# Substitutions in a minibinder against a FabA/FabZ dehydratase

The target was the beta-hydroxyacyl-(acyl-carrier-protein) dehydratase FabA/FabZ from Arcobacteraceae.

Target sequence: MKLFKNLFEVLEKSENYYKVKLANKEHPVFKAHFPQNEILPGFMQIDIISDILNHKIITISKVKFISIIKPEDIIEYYITCVNVSKYKIIIKSENKKISEITYEI

Starting binder sequence: MINRWRVDATKIKRDGKDYVLVTVYKNGEEVDSHELELDPDAELIAIDAALAYAMPGAIATIRTLDGEEIEIKEPRLEKYLEVMKRYQ

The predicted pose of the binder on its target:
Amino acid sequence: MKLFKNLFEVLEKSENYYKVKLANKEHPVFKAHFPQNEILPGFMQIDIISDILNHKIITISKVKFISIIKPEDIIEYYITCVNVSKYKIIIKSENKKISEITYEI
Amino acid sequence: MINRWRVDATKIKRDGKDYVLVTVYKNGEEVDSHELELDPDAELIAIDAALAYAMPGAIATIRTLDGEEIEIKEPRLEKYLEVMKRYQ
């Protein structure tokens, strides 16, 4: 029902940067997706940052997912405002790029 | 006009190793590609990318390693919530 409730915790915040920790495997998202192979649905990487930034995404122009995200993973969002309505998001885990997303509001 | 996305997962070999080539098409035109090492998660990653492109106002198709084509017509959030209700 409340899929985003306690799904992540913001550990650090600065200008154009957020570090978040994902919930453990008992969270409803992880219980549903998938038992004994718990993985964050890839599109929820976008939902997390859009919620943090209070963005209403109108268009997604690029999605590149490289690695899965598991319960309790710590991921870092690097945000670039390309123009007044366009954002580029680089996501890293353990100092490696795991995703790149470009969207417009 | 509705944007039509296609994400193809294709097995390729490079220097004797197997990879999954993930190729993205927008309205029939290739706009991006990248390679993943062949492992159990590579195909799921490609499916997740197709799900992400299926925003309201867009349609996405995923072509899996077995050659199966799956069209994702529903808004991805509504589709995800529908699935999650079955596990609540």

All structures and binding effects described here were predicted by computation, not measured.

## 1. Leu36→Gln + Met55→Tyr

In the starting binder, the first parent, Leu36 on strand 3 lay against target Ile66, and loop residue Met55 against target Ile57 and Ile60. With both substitutions, computed binding went down, and the parent was kept. Tyr55 retained both partners, but Gln36 only grazed target Phe65 and Ile66, and binder His34 lost its hydrogen bond to the Phe65 backbone. A polar amide may cover Ile66 poorly, although neither substitution was tested alone.

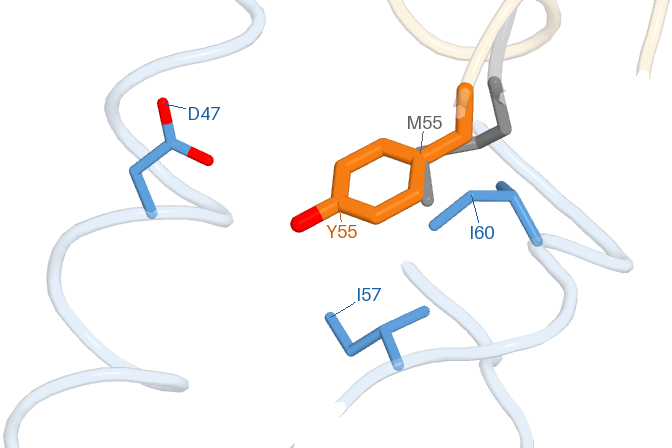
Met55→Tyr, with the old side chain in gray, the new one in orange, and target Asp47, Ile57 and Ile60 in blue. Throughout, dashed lines are the polar contacts of just the one model drawn; the text counts only contacts that most of the models share.

## 2. Asp48→Leu + Tyr53→Ile

On binder helix 1, Asp48 contacted target Gly42 and Phe65, while Tyr53 contacted Ile60, Lys62 and Val63. They also hydrogen-bonded to the backbones of Gly42 and Val63, respectively. The variant severely underperformed the parent in silico and could not be placed reliably on the target. Aliphatic side chains cannot form hydrogen bonds, which may have mattered at either site.

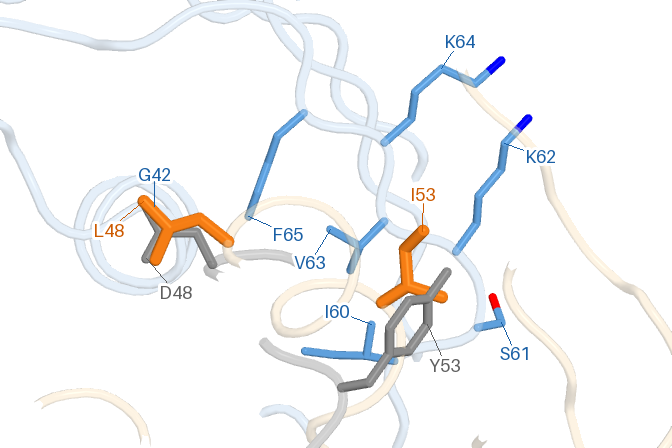
Asp48→Leu + Tyr53→Ile, laid onto the parent's pose, with target Gly42 and Ile60 through Phe65.

## 3. Ala52→Val + Met55→Ile

Ala52 on binder helix 1 sat against target Phe43, Val63 and Phe65, and binder Met55 against Ile57 and Ile60. Predicted affinity was far lower than the parent's, and no dependable binding mode emerged. Both new side chains branch close to the backbone, so either might have crowded a snug fit.

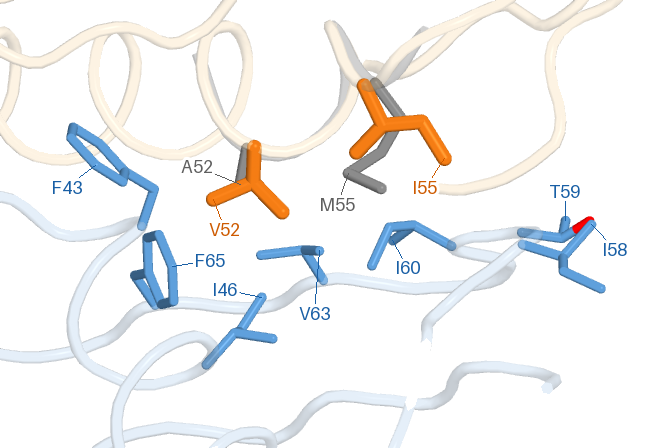
Ala52→Val + Met55→Ile, with target residues including Phe43, Ile60, Val63 and Phe65.

## 4. Asp41→Val

Asp41 on binder helix 1 touched target Ile68. The variant was about level with the parent by the score and was not adopted. Val41 still met Ile68, and binder Met84 reached target His33, but binder Asp32 lost its salt bridge to target Lys64, and binder His34 its hydrogen bond. Gains and losses may have cancelled.

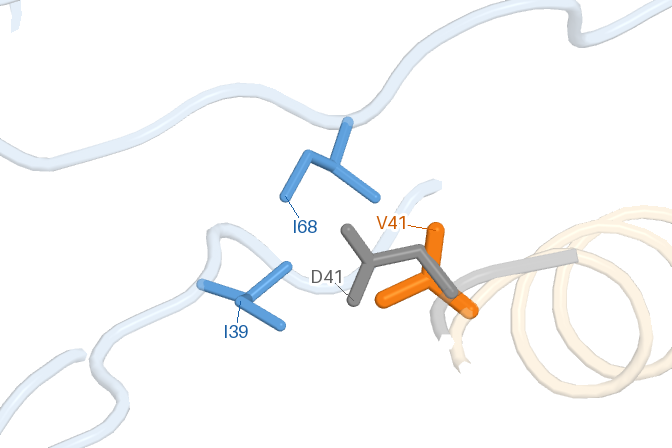
Asp41→Val beside target Ile39 and Ile68.

## 5. Ile45→Leu

Ile45 on binder helix 1 rested on target Phe65, Ser67 and Ile68. Computed binding went up sharply, and this variant became the parent. Leu45 kept those partners and added Ile66. Elsewhere, binder Val83 and Arg86 reached target Ala32, and binder Tyr87 reached Lys31, while binder His34 lost its hydrogen bond and binder Tyr80 left target Pro41. Moving the branch one carbon outward probably let the same hydrophobic volume fit this surface better.

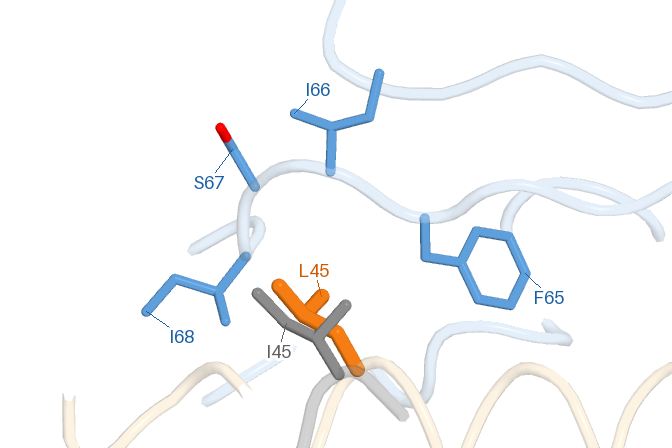
Ile45→Leu with target Phe65, Ile66, Ser67 and Ile68.

## 6. Tyr87→Phe

Tyr87 on binder helix 2 contacted target Pro28, Lys31 and Ala32, hydrogen-bonding to the backbones of the latter two. Predicted affinity was essentially unchanged, so the parent stayed. Phe87 remained against Lys31 and Ala32 without those bonds, and binder Arg86 left Ala32. The hydroxyl apparently contributed little.

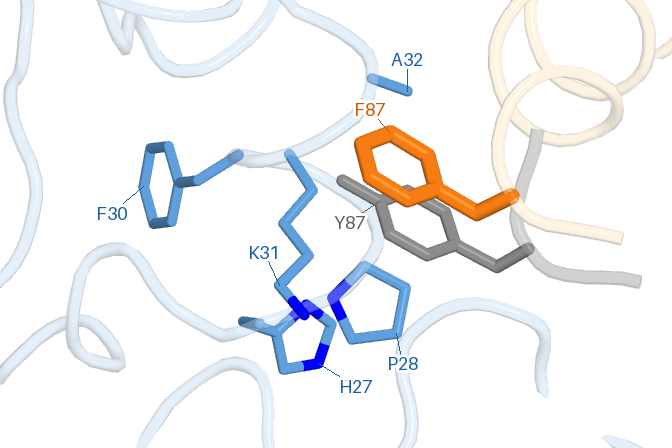
Tyr87→Phe with target residues including Pro28, Lys31 and Ala32.

## 7. Arg76→Ala

Binder loop residue Arg76 lay against target Phe43 and formed a salt bridge with target Asp47. The variant was expected to be a much weaker binder than the parent. Ala76 made no consistent contact, and the binder shifted, separating its Tyr80 from target Leu3 and Met44 and its Val83 from Ala32. Arginine's reach and charge probably helped anchor this parent's orientation.

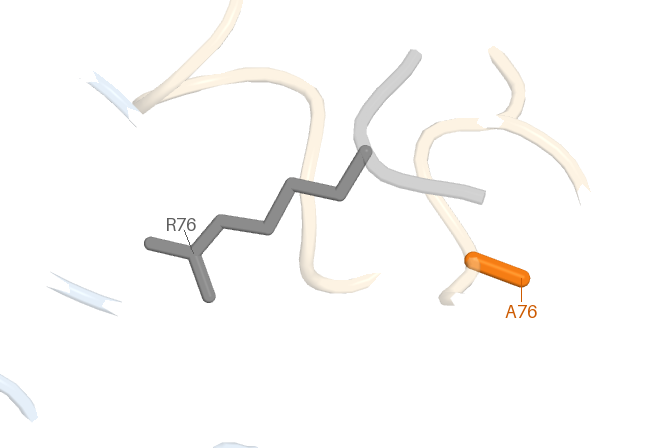
Arg76→Ala, with the parent laid onto the variant's pose.

## 8. Ala52→Phe + Val83→Phe

Binder Ala52 touched target Val63 and Phe65 in the parent, and Val83 on helix 2 touched target Ala32. By the score, the double substitution was far inferior, and it yielded no trustworthy complex. A lack of room at position 52 would fit both this result and variant 3, but each included a second substitution that could have been responsible.

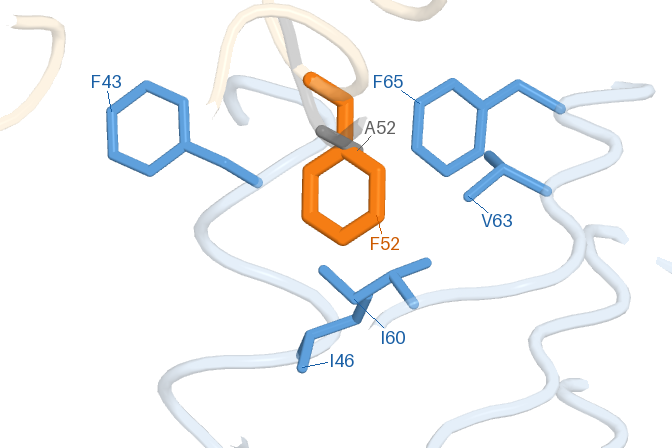
Ala52→Phe with target Phe43, Ile46, Ile60, Val63 and Phe65.

## 9. Arg76→Met

This substitution replaced the binder arginine that met target Phe43 and paired with Asp47. Computed binding fell steeply relative to the parent. Met76 merely brushed Phe43, and the repositioned binder lost the contacts of its Met55 with target Ile57 and Ile60 and of its Tyr80 with Met44. A long, neutral side chain seemed insufficient, pointing to a role for the salt bridge in this parent.

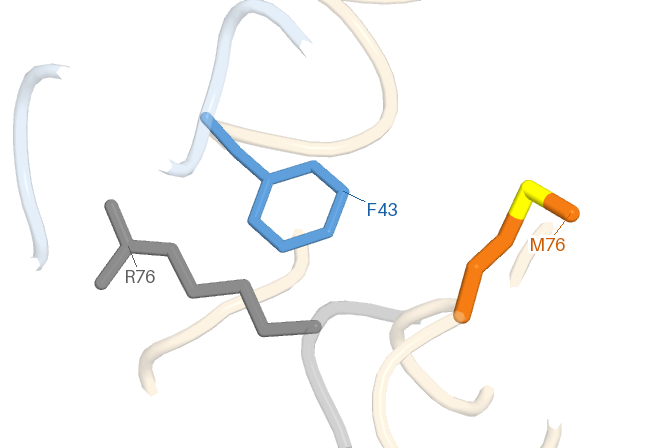
Arg76→Met near target Phe43, with the parent laid onto the variant's pose.

## 10. Tyr53→Ile

Binder Tyr53 covered Ile60, Lys62 and Val63 on a target strand and hydrogen-bonded to the Val63 backbone. In silico, the variant underperformed the parent by a wide margin. Ile53 scarcely reached Val63. The binder moved, bringing its Ala52 and Met55 onto target Phe43 and taking Met55 off Ile57 and Ile60. Isoleucine probably could not replace the broad ring and its hydrogen bond, a loss that could also account for much of variant 2's result.

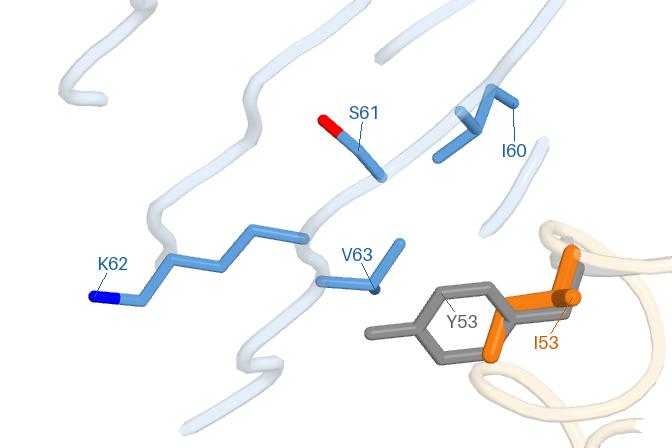
Tyr53→Ile with target Ile60, Ser61, Lys62 and Val63.

## 11. Leu36→Phe

Leu36 on binder strand 3 contacted target Ile66. Predicted affinity was lower than the parent's. Phe36 still met Ile66, but contacts along binder helix 2 changed: Tyr80 exchanged target Leu3 and Met44 for His33, Met84 gained target Phe34, and Val83 lost target Ala32. The rigid ring may have suited Ile66 less well, though the contacts gave no clear explanation.

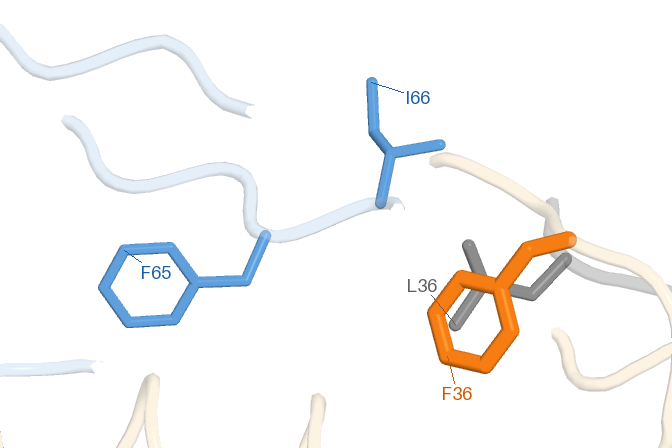
Leu36→Phe beside target Phe65 and Ile66.

## 12. Ser33→Ala

Ser33 on binder strand 3 made only glancing contact with target Lys64. Computed binding held roughly steady, and the parent was retained. Ala33 was equally peripheral. The binder shifted, and its Tyr80 and Val83 lost the same partners as in variant 11, suggesting that those contacts were dispensable.

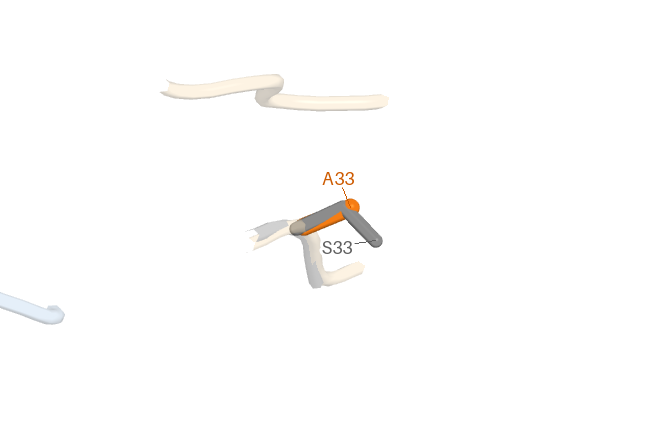
Ser33→Ala on the binder.

## 13. Tyr53→Glu + Tyr87→Leu

Binder Tyr53 engaged target Ile60, Lys62 and Val63, and binder Tyr87 engaged Pro28, Lys31 and Ala32, each hydrogen-bonding to the target backbone. The variant was expected to be a far weaker binder than the parent, and its position on the target was uncertain. Given variant 10, position 53 was the likelier cause, since glutamate removed the ring and put a charge beside hydrophobic residues.

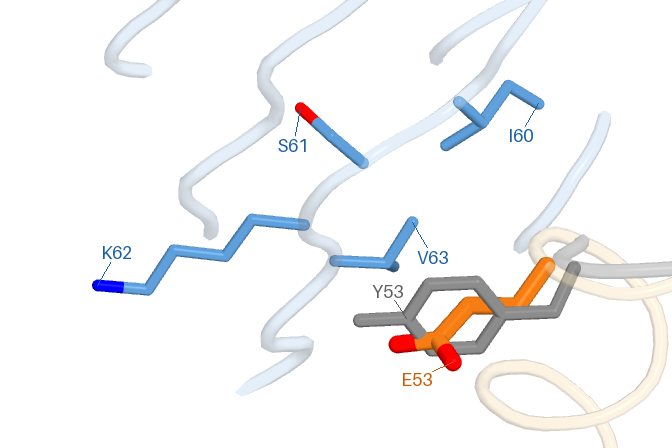
Tyr53→Glu with target Ile60 through Val63.

## 14. Pro40→Lys + Leu51→Phe

Binder loop residue Pro40 had no persistent target contact, and Leu51 on helix 1 only skimmed target Phe43. The variant outperformed the parent in silico and replaced it. Lys40 lightly touched target Asn37, and Phe51 remained marginal at Phe43. The binder shifted, however: its Leu77 met target Leu3, and its Tyr80 left Leu3 and Met44 to pack against and hydrogen-bond with target His33. Binder Val83 left target Ala32, and binder Arg76 no longer paired with Asp47. The gain may have come from this reseating, which could not be assigned to either substitution.

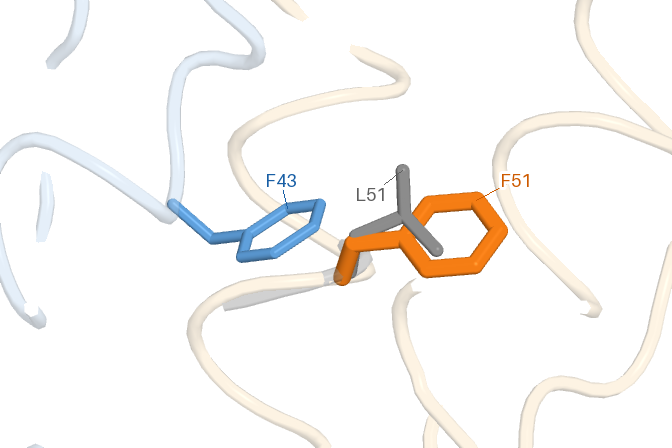
Leu51→Phe beside target Phe43.

## 15. Lys40→Val + Arg76→Trp

In the new parent's loops, Lys40 grazed target Asn37 and Arg76 leaned on target Phe43. Predicted affinity was much lower after the substitutions. Val40 had no stable partner, Trp76 lay on target Phe34, and binder Leu44 lost target Ile39 as the pose changed. The bulky indole may have favored a poorer orientation, although Val40 could also have contributed.

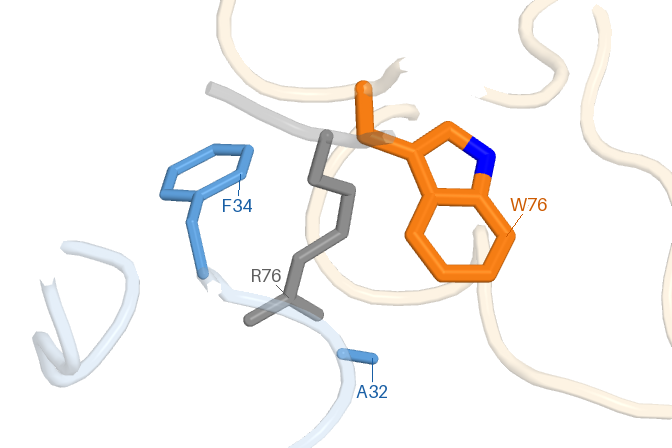
Arg76→Trp with target Ala32 and Phe34, the parent laid onto the variant's pose.

## 16. Tyr87→Phe

In this parent, Tyr87 on helix 2 had no regular contact with the target. The variant was comparable by the score and was not carried forward. Phe87 was likewise unengaged, although binder Phe51 settled against target Phe43. As in variant 6, the hydroxyl appeared unimportant.

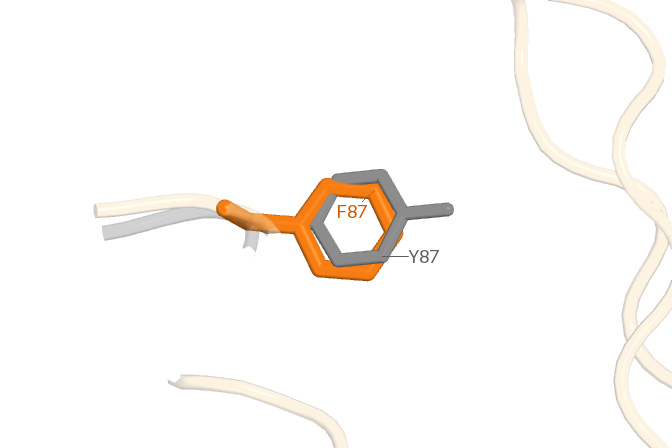
Tyr87→Phe on the binder.

## 17. Leu44→Arg + Arg76→Thr

Leu44 on binder helix 1 contacted target Ile39, and binder Arg76 contacted target Phe43. Computed binding went up, and the variant became the parent. Arg44 spanned target Ile39 and Ile68, plausibly using its long aliphatic stem, while Thr76 made no lasting contact. Binder Leu77 gained target Met44 and binder Leu81 gained Phe34, though binder Tyr80 lost its hydrogen bond to His33. Unlike in variants 7 and 9, Arg76 already lacked its salt bridge, which may have made it replaceable. The two substitutions' contributions were not separated.

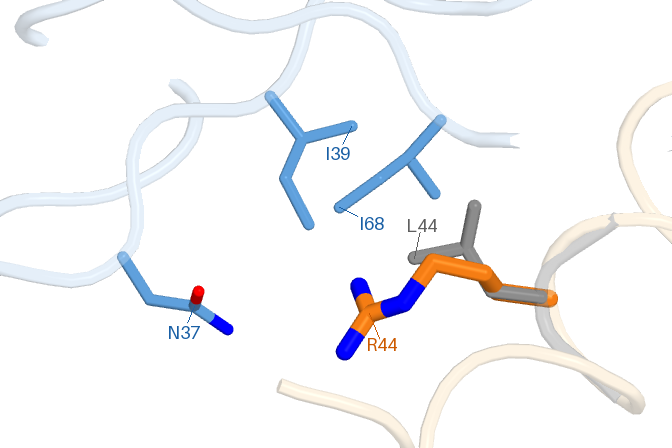
Leu44→Arg with target Asn37, Ile39 and Ile68.

## Overall design and target preferences

The best design carried Pro40→Lys + Leu44→Arg + Ile45→Leu + Leu51→Phe + Arg76→Thr. Its predicted affinity was far higher than the starting binder's, and its interface was modelled with confidence.

Final binder sequence: MINRWRVDATKIKRDGKDYVLVTVYKNGEEVDSHELELDKDAERLAIDAAFAYAMPGAIATIRTLDGEEIEIKEPTLEKYLEVMKRYQ

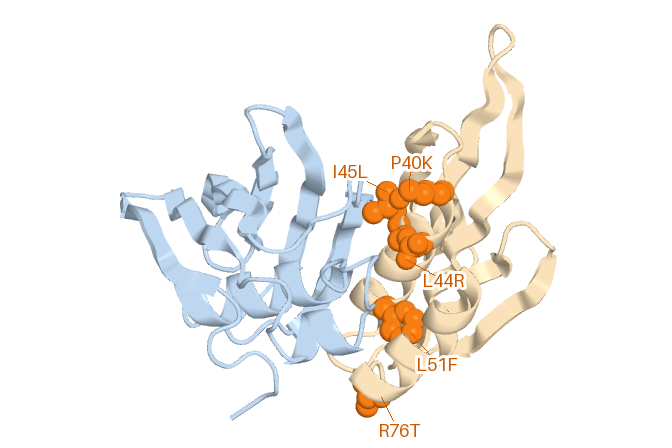
The final complex, with the target in pale blue, the binder in pale orange and side chains that differ from the start as orange spheres.

The predictions favored an interface built on binder helix 1. Leucine at 45, covering target Phe65 through Ile68, and tyrosine at 53, bonded to the target Val63 backbone, had the clearest support. Isoleucine was much poorer at both. A small Ala52 and an Asp48 bonded to the target Gly42 backbone also seemed worth keeping, although they were changed only in double substitutions.

Around this core, the predictions favored binder Leu36 against target Ile66 and, as part of a pair, binder Arg44 across Ile39 and Ile68. Binder Leu77, Tyr80, Leu81 and Met84 on helix 2 formed a largely hydrophobic face toward target Leu3, His33, Phe34, Phe43 and Met44. Binder position 76 depended on context: arginine was preferred while it paired with target Asp47, and threonine was accommodated later alongside Arg44. The predictions disfavored losing binder Tyr53, placing phenylalanine at 36 and, less certainly, enlarging Ala52 or placing tryptophan at 76.